# Designing a minibinder against a helix-turn-helix protein

The target is a DNA-binding helix-turn-helix protein, or possibly one domain of it. The site in question spans a strand, several helices and their neighboring loops.

Target sequence: MQNIVEFIKEEMSNRGMTYDLLAEKAGTTRQNLWTKLNKNTRPNFETVRKILAALDYDLVVEKKKGAADPGEKEIADFFASTDEEQVSYECVQALFSTMGYSLELKTHKNEENVKQGIDNY

Starting minibinder, 67 residues: EERIVVDVLEAIKKIAKFFKRRGARRYAFLFLILTSDDEDELEDAMPDFDDDERDEIKRLFRKRRRR

In silico complex, binder last:
């Protein structure tokens, strides 16, 4: 299963997009972007959200109809086990999943909804 | 099963409200701090917190952002 950083790098390669161009679109520097994608395989949620937006992906959340209220204890246990400095995209995705939400990618250019795209590539 | 699409910021706020309503205020703070991009987004995502709570969240947010 491919993590989100590997997905982003694969998207860059498929589009022929450089770090310079992606950084410009994401509102950051090339050096900062390179560091986030190469020195940390689990960048935080807000960083990933900005990079995906620059690649024309919107993050959306879907809730299962009829899902029970989230388990308060399960969520509390999740945060008790989570290092405050390492709340990655995947950690937030897991928290949303525990709450009955699916964090999904939706591209502006392809209106066929792409489920969390890691499995579809 | 059908799914309802929800805006990410609204989902973040809803989760934070859930923690606060259940008396787990510390987890609401932690979640907001860890998911917010900047202080403006943090402000927009806050549920109905009083002024002291808002000041505490902002202080913790700034402490975390050592760059």

All structures here are computed, and whether a mutation strengthens, weakens or maintains binding is likewise a calculation, not a measurement. The starting design cannot be placed on the target with confidence. Each trial mutates the best binder so far, called the parent, and is compared with it.

## Helix 2 and the N-terminal strand

Trial 1 is L34→E + E41→H, and the modelled interface improves. The binder now settles into a defined position. Its E34, in helix 2, rests against target N44 and V87 and hydrogen bonds to the backbone of target E46, which a leucine side chain cannot do. That bond may outweigh having E46's negative charge nearby. Binder H41, in helix 3, makes no lasting contact, though its contribution cannot be separated out. This design becomes the parent.

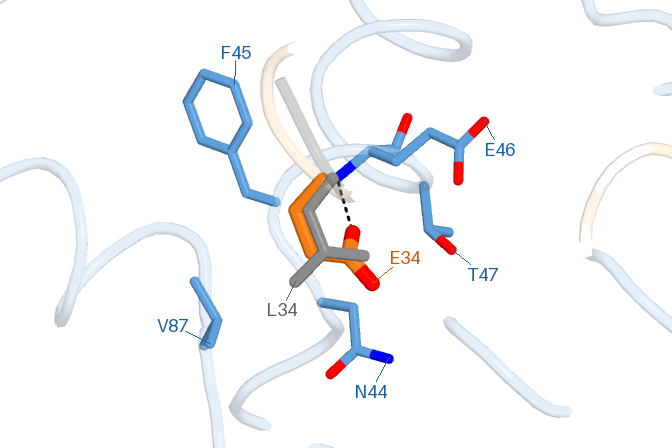
L34→E near target N44, E46 and V87, with the old binder overlaid on the new pose, the old side chain gray, the new one orange and target residues blue. Only one of the repeated predictions is pictured each time, with dashes for its possible hydrogen bonds; some don't hold up in repeat predictions, and the text doesn't count them.

Trial 2, R26→L + E34→N, ranks far worse, and the binding mode becomes uncertain. In the parent, binder R26 in helix 2 forms a salt bridge with target E85, which leucine cannot keep. Asparagine at 34 is shorter and neutral, and may miss the target backbone. Either change could be responsible.

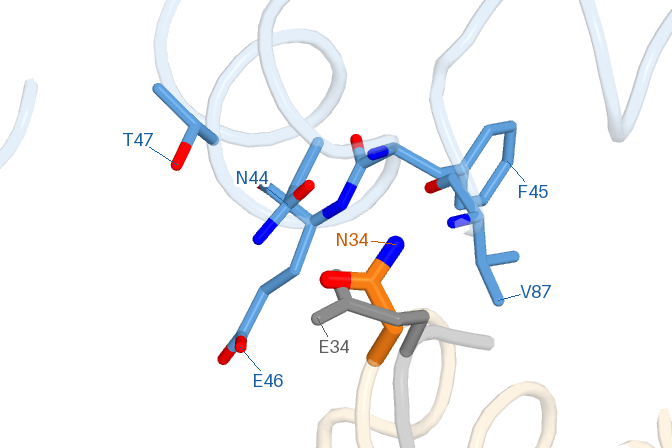
E34→N overlaid on the parent's pose, near target N44, E46 and V87.

In trial 3, I4→T + R22→K, predicted affinity falls sharply and no reliable pose remains. Binder I4 pairs its strand backbone with target K63, while binder R22, in helix 1, has no stable partner here. Threonine could make the same backbone bond, so the contacts do not explain the loss.

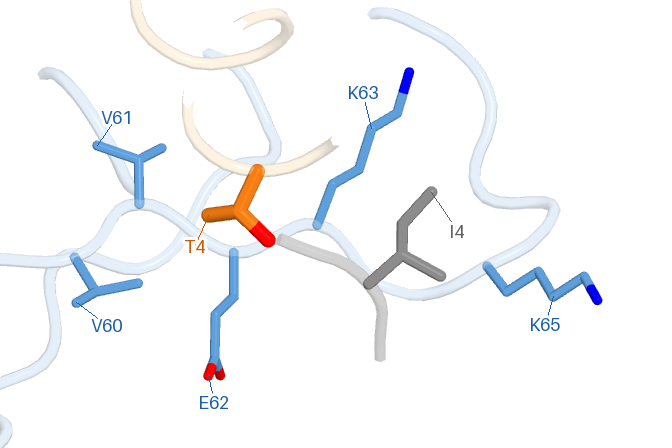
I4→T overlaid on the parent's pose, beside target V61, K63 and K65.

Trial 4 tries E1→M + I4→V and ranks about level with the parent. Methionine only grazes target K64, as glutamate does. Valine keeps the backbone bond to target K63 and lies against target K65. Like isoleucine, it is hydrophobic and branched at the beta carbon, which suits a strand. The parent stays.

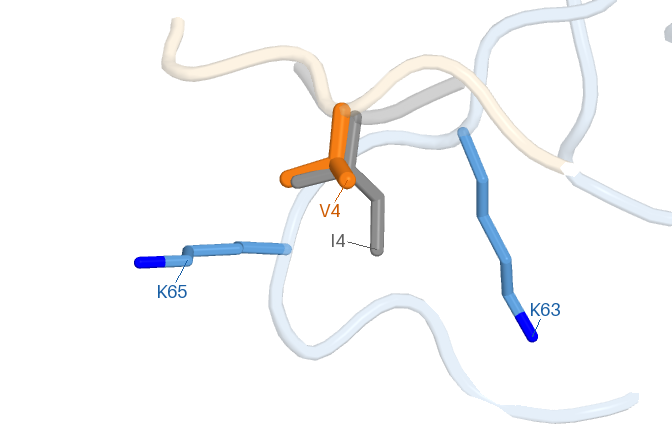
I4→V beside target K63 and K65.

## The strand pairing and nearby helices

With R3→Y + F19→L, trial 5, the modelled interface improves greatly. Binder R3 makes salt bridges with target E62 and E104, hydrogen bonds to target S102 and touches target K64. Tyrosine gives up the polar links and lies along target E62, K63 and K64, whose long side chains offer carbon surface for a ring.

In helix 1, binder L19 keeps the phenylalanine's contacts with target F79 and L95. Binder Y27 also gains target F78, and binder L30 gains target E85. The smaller leucine may let helix 2 sit closer, but neither mutation is tested alone. Both carry forward in the new parent.

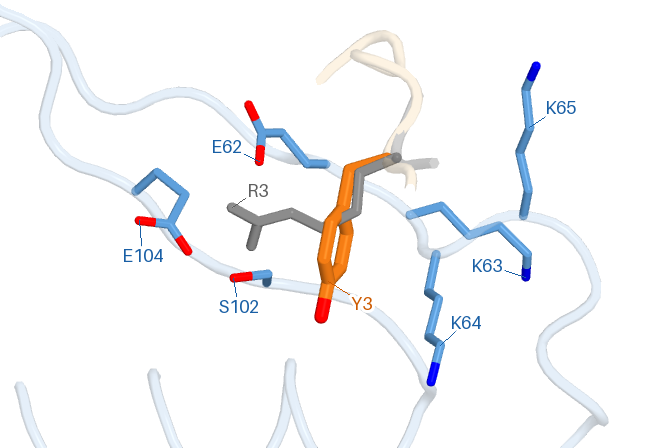
R3→Y among target E62, K63, K64, S102 and E104.

Trial 6, E1→D + S36→Q, is expected to hurt badly. Binder E1 now rests on target K64, whereas the shorter aspartate only brushes target K65. In the loop after helix 2, glutamine skims target E46 and R49, where serine has no steady partner. Binder T35 gains target V92, but binder I4 leaves target K65, and binder Y27 and E34 lose their bonds to the target backbone. These scattered losses suggest the whole binder shifts.

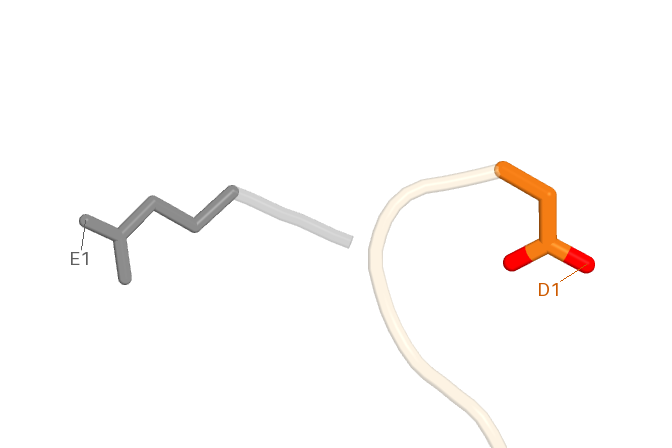
E1→D with the old binder overlaid on the new pose and no target residue near enough to draw.

Y3→E + I4→Y, trial 7, ranks far worse and leaves the binder without a dependable placement. Glutamate removes the ring lying along target E62 to K64 and probably brings a negative charge close to E62. Tyrosine at 4 puts a bulky ring where isoleucine fits against target K65.

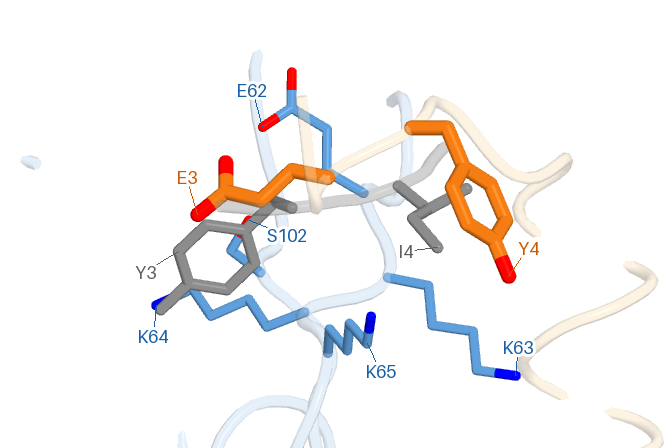
Y3→E + I4→Y alongside target E62, K63, K64 and K65.

Trial 8 is I4→Y + A11→V, and predicted affinity falls. Binder Y4 keeps the backbone bond but leans on target K63 instead of K65. The pose survives, which hints that Y3→E contributes to the collapse in trial 7.

In helix 1, valine reaches target V61 and F96 as well as alanine's partner, target Y101. Binder K14 gains a hydrogen bond to Y101, and binder T35 touches target V92. However, binder I15 loses Y101, binder L19 loses target L95, and binder Y27 loses its bond to the backbone of target Q86. The extra bulk may prop helix 1 away from the surface.

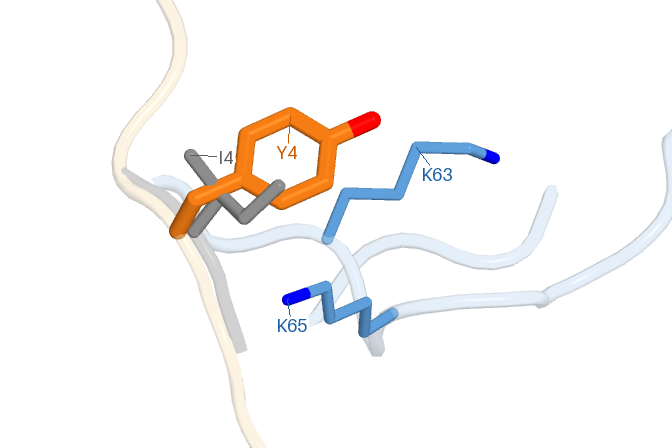
I4→Y beside target K63 and K65.

The modelled interface deteriorates severely with V5→M + E34→K, trial 9. Methionine keeps valine's contact with target V60 and adds target E62. Lysine might seem a good match for the acidic target E46, yet it retains only target V87, losing target N44 and the bond to E46's backbone. The binder's R26 salt bridge and Y27 hydrogen bond also go. Position 34 plausibly needs a hydrogen bond acceptor more than a positive charge, though methionine may share the blame.

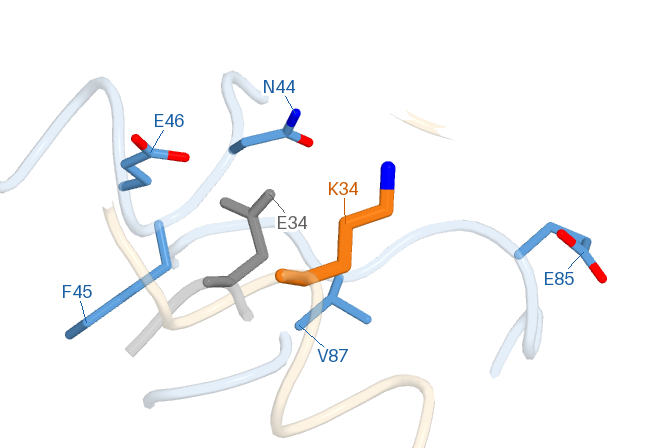
E34→K near target N44, E46, E85 and V87.

## The helical face and the hydrophobic patch

Trial 10, V8→T + R22→K, ranks far worse, with no trustworthy pose. Binder V8, in helix 1, sits on target V61, and threonine puts a hydroxyl into that nonpolar contact. In this parent, binder R22 forms a salt bridge with target E72, which lysine could in principle keep. R22→K also appears in trial 3, but never alone, so its role remains uncertain.

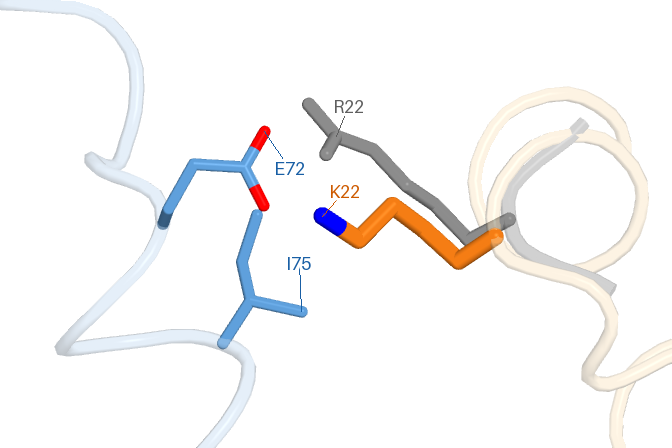
R22→K overlaid on the parent's pose, near target E72 and I75.

For trial 11, E1→N + F18→S, predicted affinity drops. Asparagine keeps the contact with target K64 and adds a hydrogen bond to it. Binder F18 bridges target I75 and M99 from helix 1, but serine reaches only M99. Although binder T35 picks up target V92, binder L19 loses target L95 and binder Y27 loses target F78. Removing the ring is the likelier cause, since it leaves greasy surface uncovered.

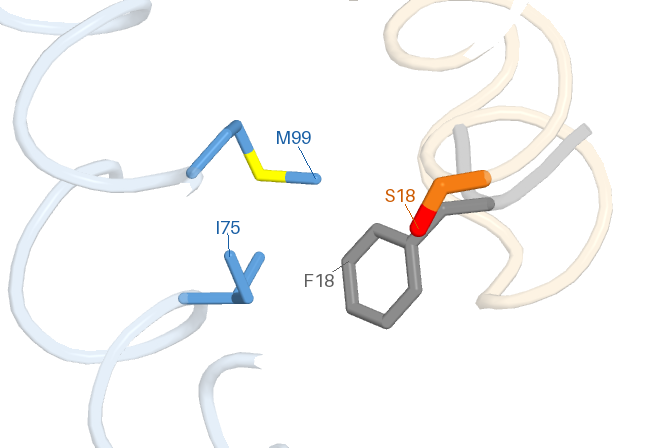
F18→S beside target I75 and M99.

L19→V + F31→I, trial 12, is expected to hurt greatly, and the placement becomes unreliable. Binder L19 covers target F79 and L95, while binder F31 reaches from helix 2 to target V92, L95 and F96. Both replacements are hydrophobic, but they are smaller and beta-branched, so they probably underfill the patch and suit a helix less well.

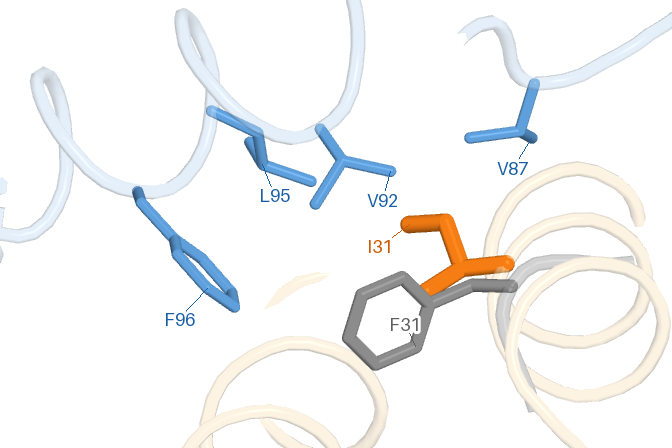
F31→I facing target V92, L95 and F96.

Trial 13 pairs V8→L with Y27→S and ranks worse. Leucine keeps target V61 and adds target F96. Binder Y27 spreads over target F78, F79, T82 and E84 and bonds to the backbone of target Q86, whereas serine offers only a bond to the backbone of E84. A new backbone hydrogen bond from binder T35 to target R49 apparently does not make up for that lost surface.

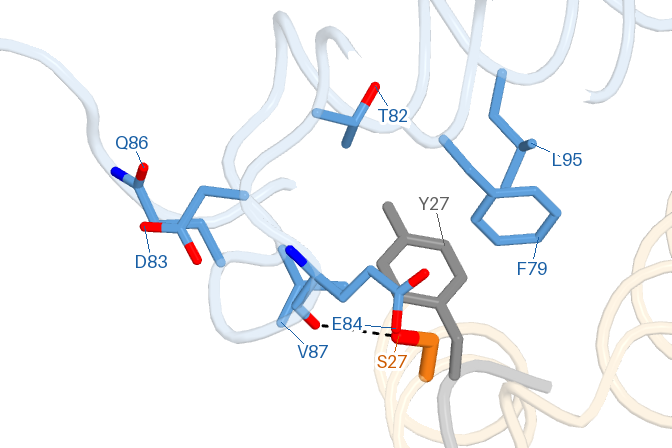
Y27→S near target F79, T82, E84 and Q86.

In trial 14, I12→W + I15→S, predicted affinity plunges and the binder has no clear position. Binder I15 nestles among target L95, F96, M99 and Y101, where a small polar serine would leave a hole. Binder I12 only just reaches target F96, and tryptophan may be too large for that spot.

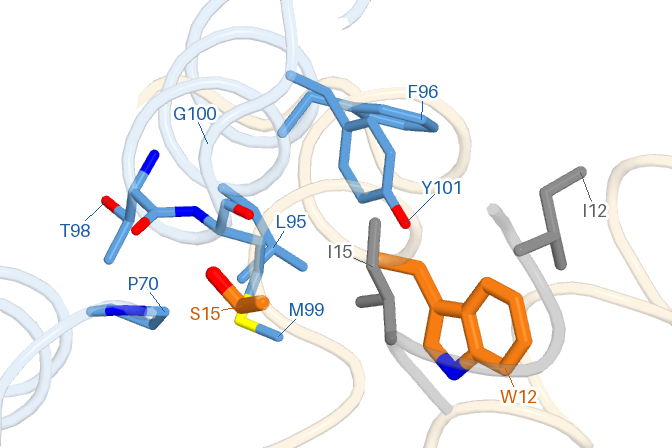
I12→W + I15→S overlaid on the parent's pose, near target L95, F96, M99 and Y101.

## The charged rim

With D37→S + R65→Y, trial 15, the modelled interface deteriorates. Binder D37, in a loop, forms a salt bridge with target R49, which serine hardly reaches. Binder R65, in helix 4, forms one with target E46, and tyrosine keeps that contact with a neutral hydrogen bond. Binder E34 gains packing and a backbone bond at target F45, while binder Y27 loses its bond to target Q86. Giving up the charge pairs is a reasonable explanation.

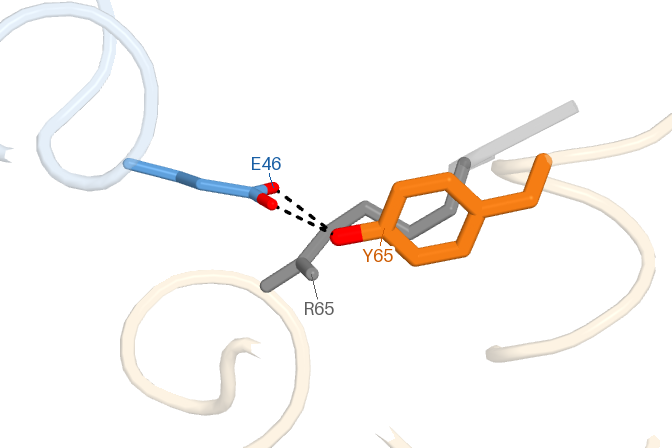
R65→Y beside target E46.

Trial 16 is E1→S + V5→R, and predicted affinity rises. Serine keeps the contact with target K64 and adds a hydrogen bond. Arginine still lies on target V60, presumably through its carbon stem, although its charge sits near target K106. The new bond may help, but the contacts give no clear reason to favor arginine, and neither mutation is isolated. This design becomes the parent.

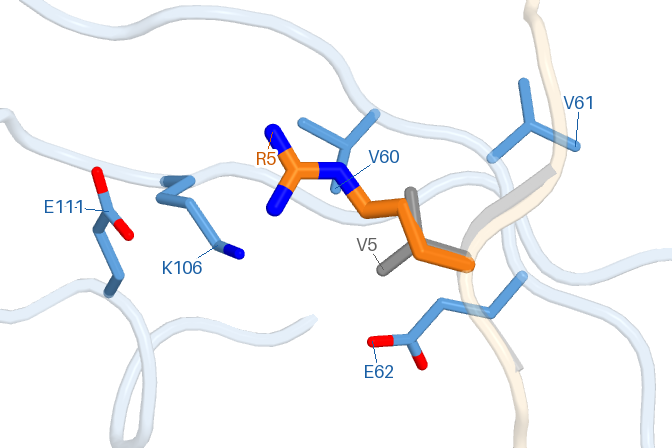
V5→R near target V60, E62, K106 and E111.

R5→M + R22→L, trial 17, ranks worse. Methionine touches target V60 and E62 and removes the like-charge pairing with target K106. Leucine sits against target I75, which binder R22 only grazes in this parent, and binder Y3 gains target S102. These apparent gains do not explain the outcome. One possibility is that exposed rim positions prefer polar side chains.

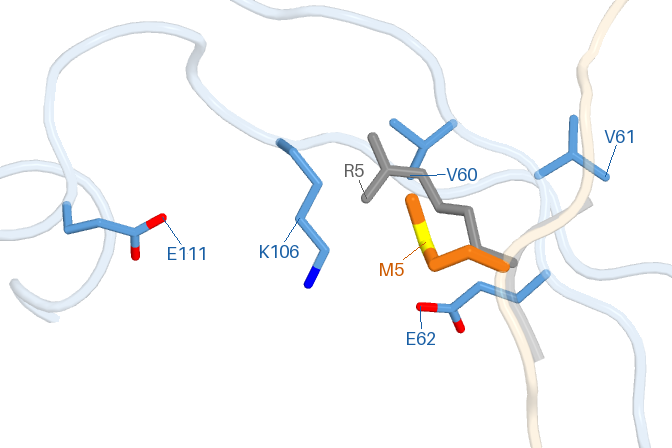
R5→M near target V60, E62 and K106.

## The aromatic face of helix 2

Trial 18, Y27→K + F31→N, is expected to hurt severely, and no convincing pose is found. In this parent, binder Y27 covers target F78, T82, E84 and V87, and binder F31 lies on target L95 and F96. Both rings give way to polar groups, which would be costly to bury against a largely nonpolar surface.

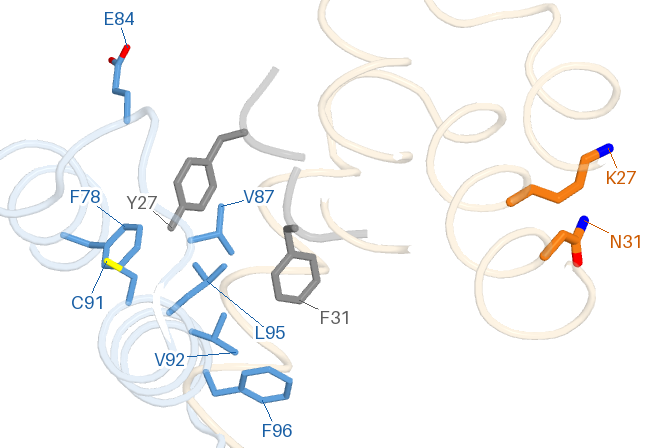
Y27→K + F31→N overlaid on the parent's pose, near target F78, E84, V87, L95 and F96.

Trial 19, I4→E + F31→N, ranks far worse, again with an unresolved binding mode. Glutamate could keep the backbone bond to target K63 and might attract the nearby lysines, but it favors strands less than the isoleucine that rests on target K65. Asparagine again strips the ring from target L95 and F96. Every variant without binder F31 loses its pose, which suggests the ring matters, although each has a second mutation.

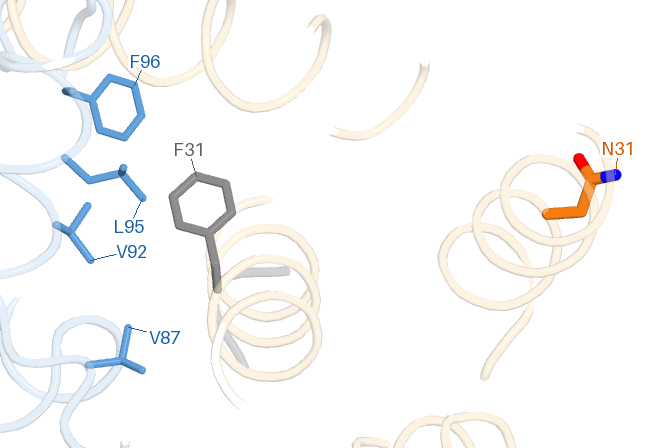
F31→N overlaid on the parent's pose, facing target V92, L95 and F96.

## What this target wants from a binder

The best design comes from trial 16 and carries E1→S + R3→Y + V5→R + F19→L + L34→E + E41→H. It ranks far better than the start, and its interface is predicted with confidence.

Final sequence: SEYIRVDVLEAIKKIAKFLKRRGARRYAFLFLIETSDDEDHLEDAMPDFDDDERDEIKRLFRKRRRR

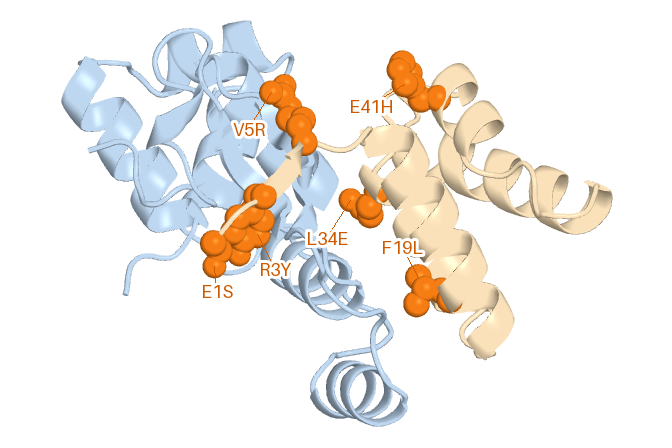
The final complex, with the target pale blue, the binder pale orange and side chains that differ from the start as orange spheres.

The predictions favor an N-terminus that extends the target's sheet, with binder E2, I4 and V6 pairing backbones with target K65, K63 and V61. The preferred combination has a small hydrogen bonding residue at binder position 1, tyrosine at 3, isoleucine or valine at 4, and arginine at 5.

They also favor closely fitted nonpolar cover for target V61, I75, F78, F79, L95, F96, M99 and Y101. Binder V8, A11, I15, F18 and L19 supply it from helix 1, and the rings of Y27 and F31 from helix 2. At the rim, the favored design has binder R26 opposite target E85, D37 opposite target R49, R65 against target E46, and E34 bonding to E46's backbone.

Since mutations come in pairs, these preferences are inferences. On that basis, the predictions argue against small or polar replacements in the hydrophobic patch, extra bulk at binder positions 4, 11 and 12, lysine or asparagine at 34, and exchanging the binder's charged rim residues for neutral ones that cannot form their salt bridges.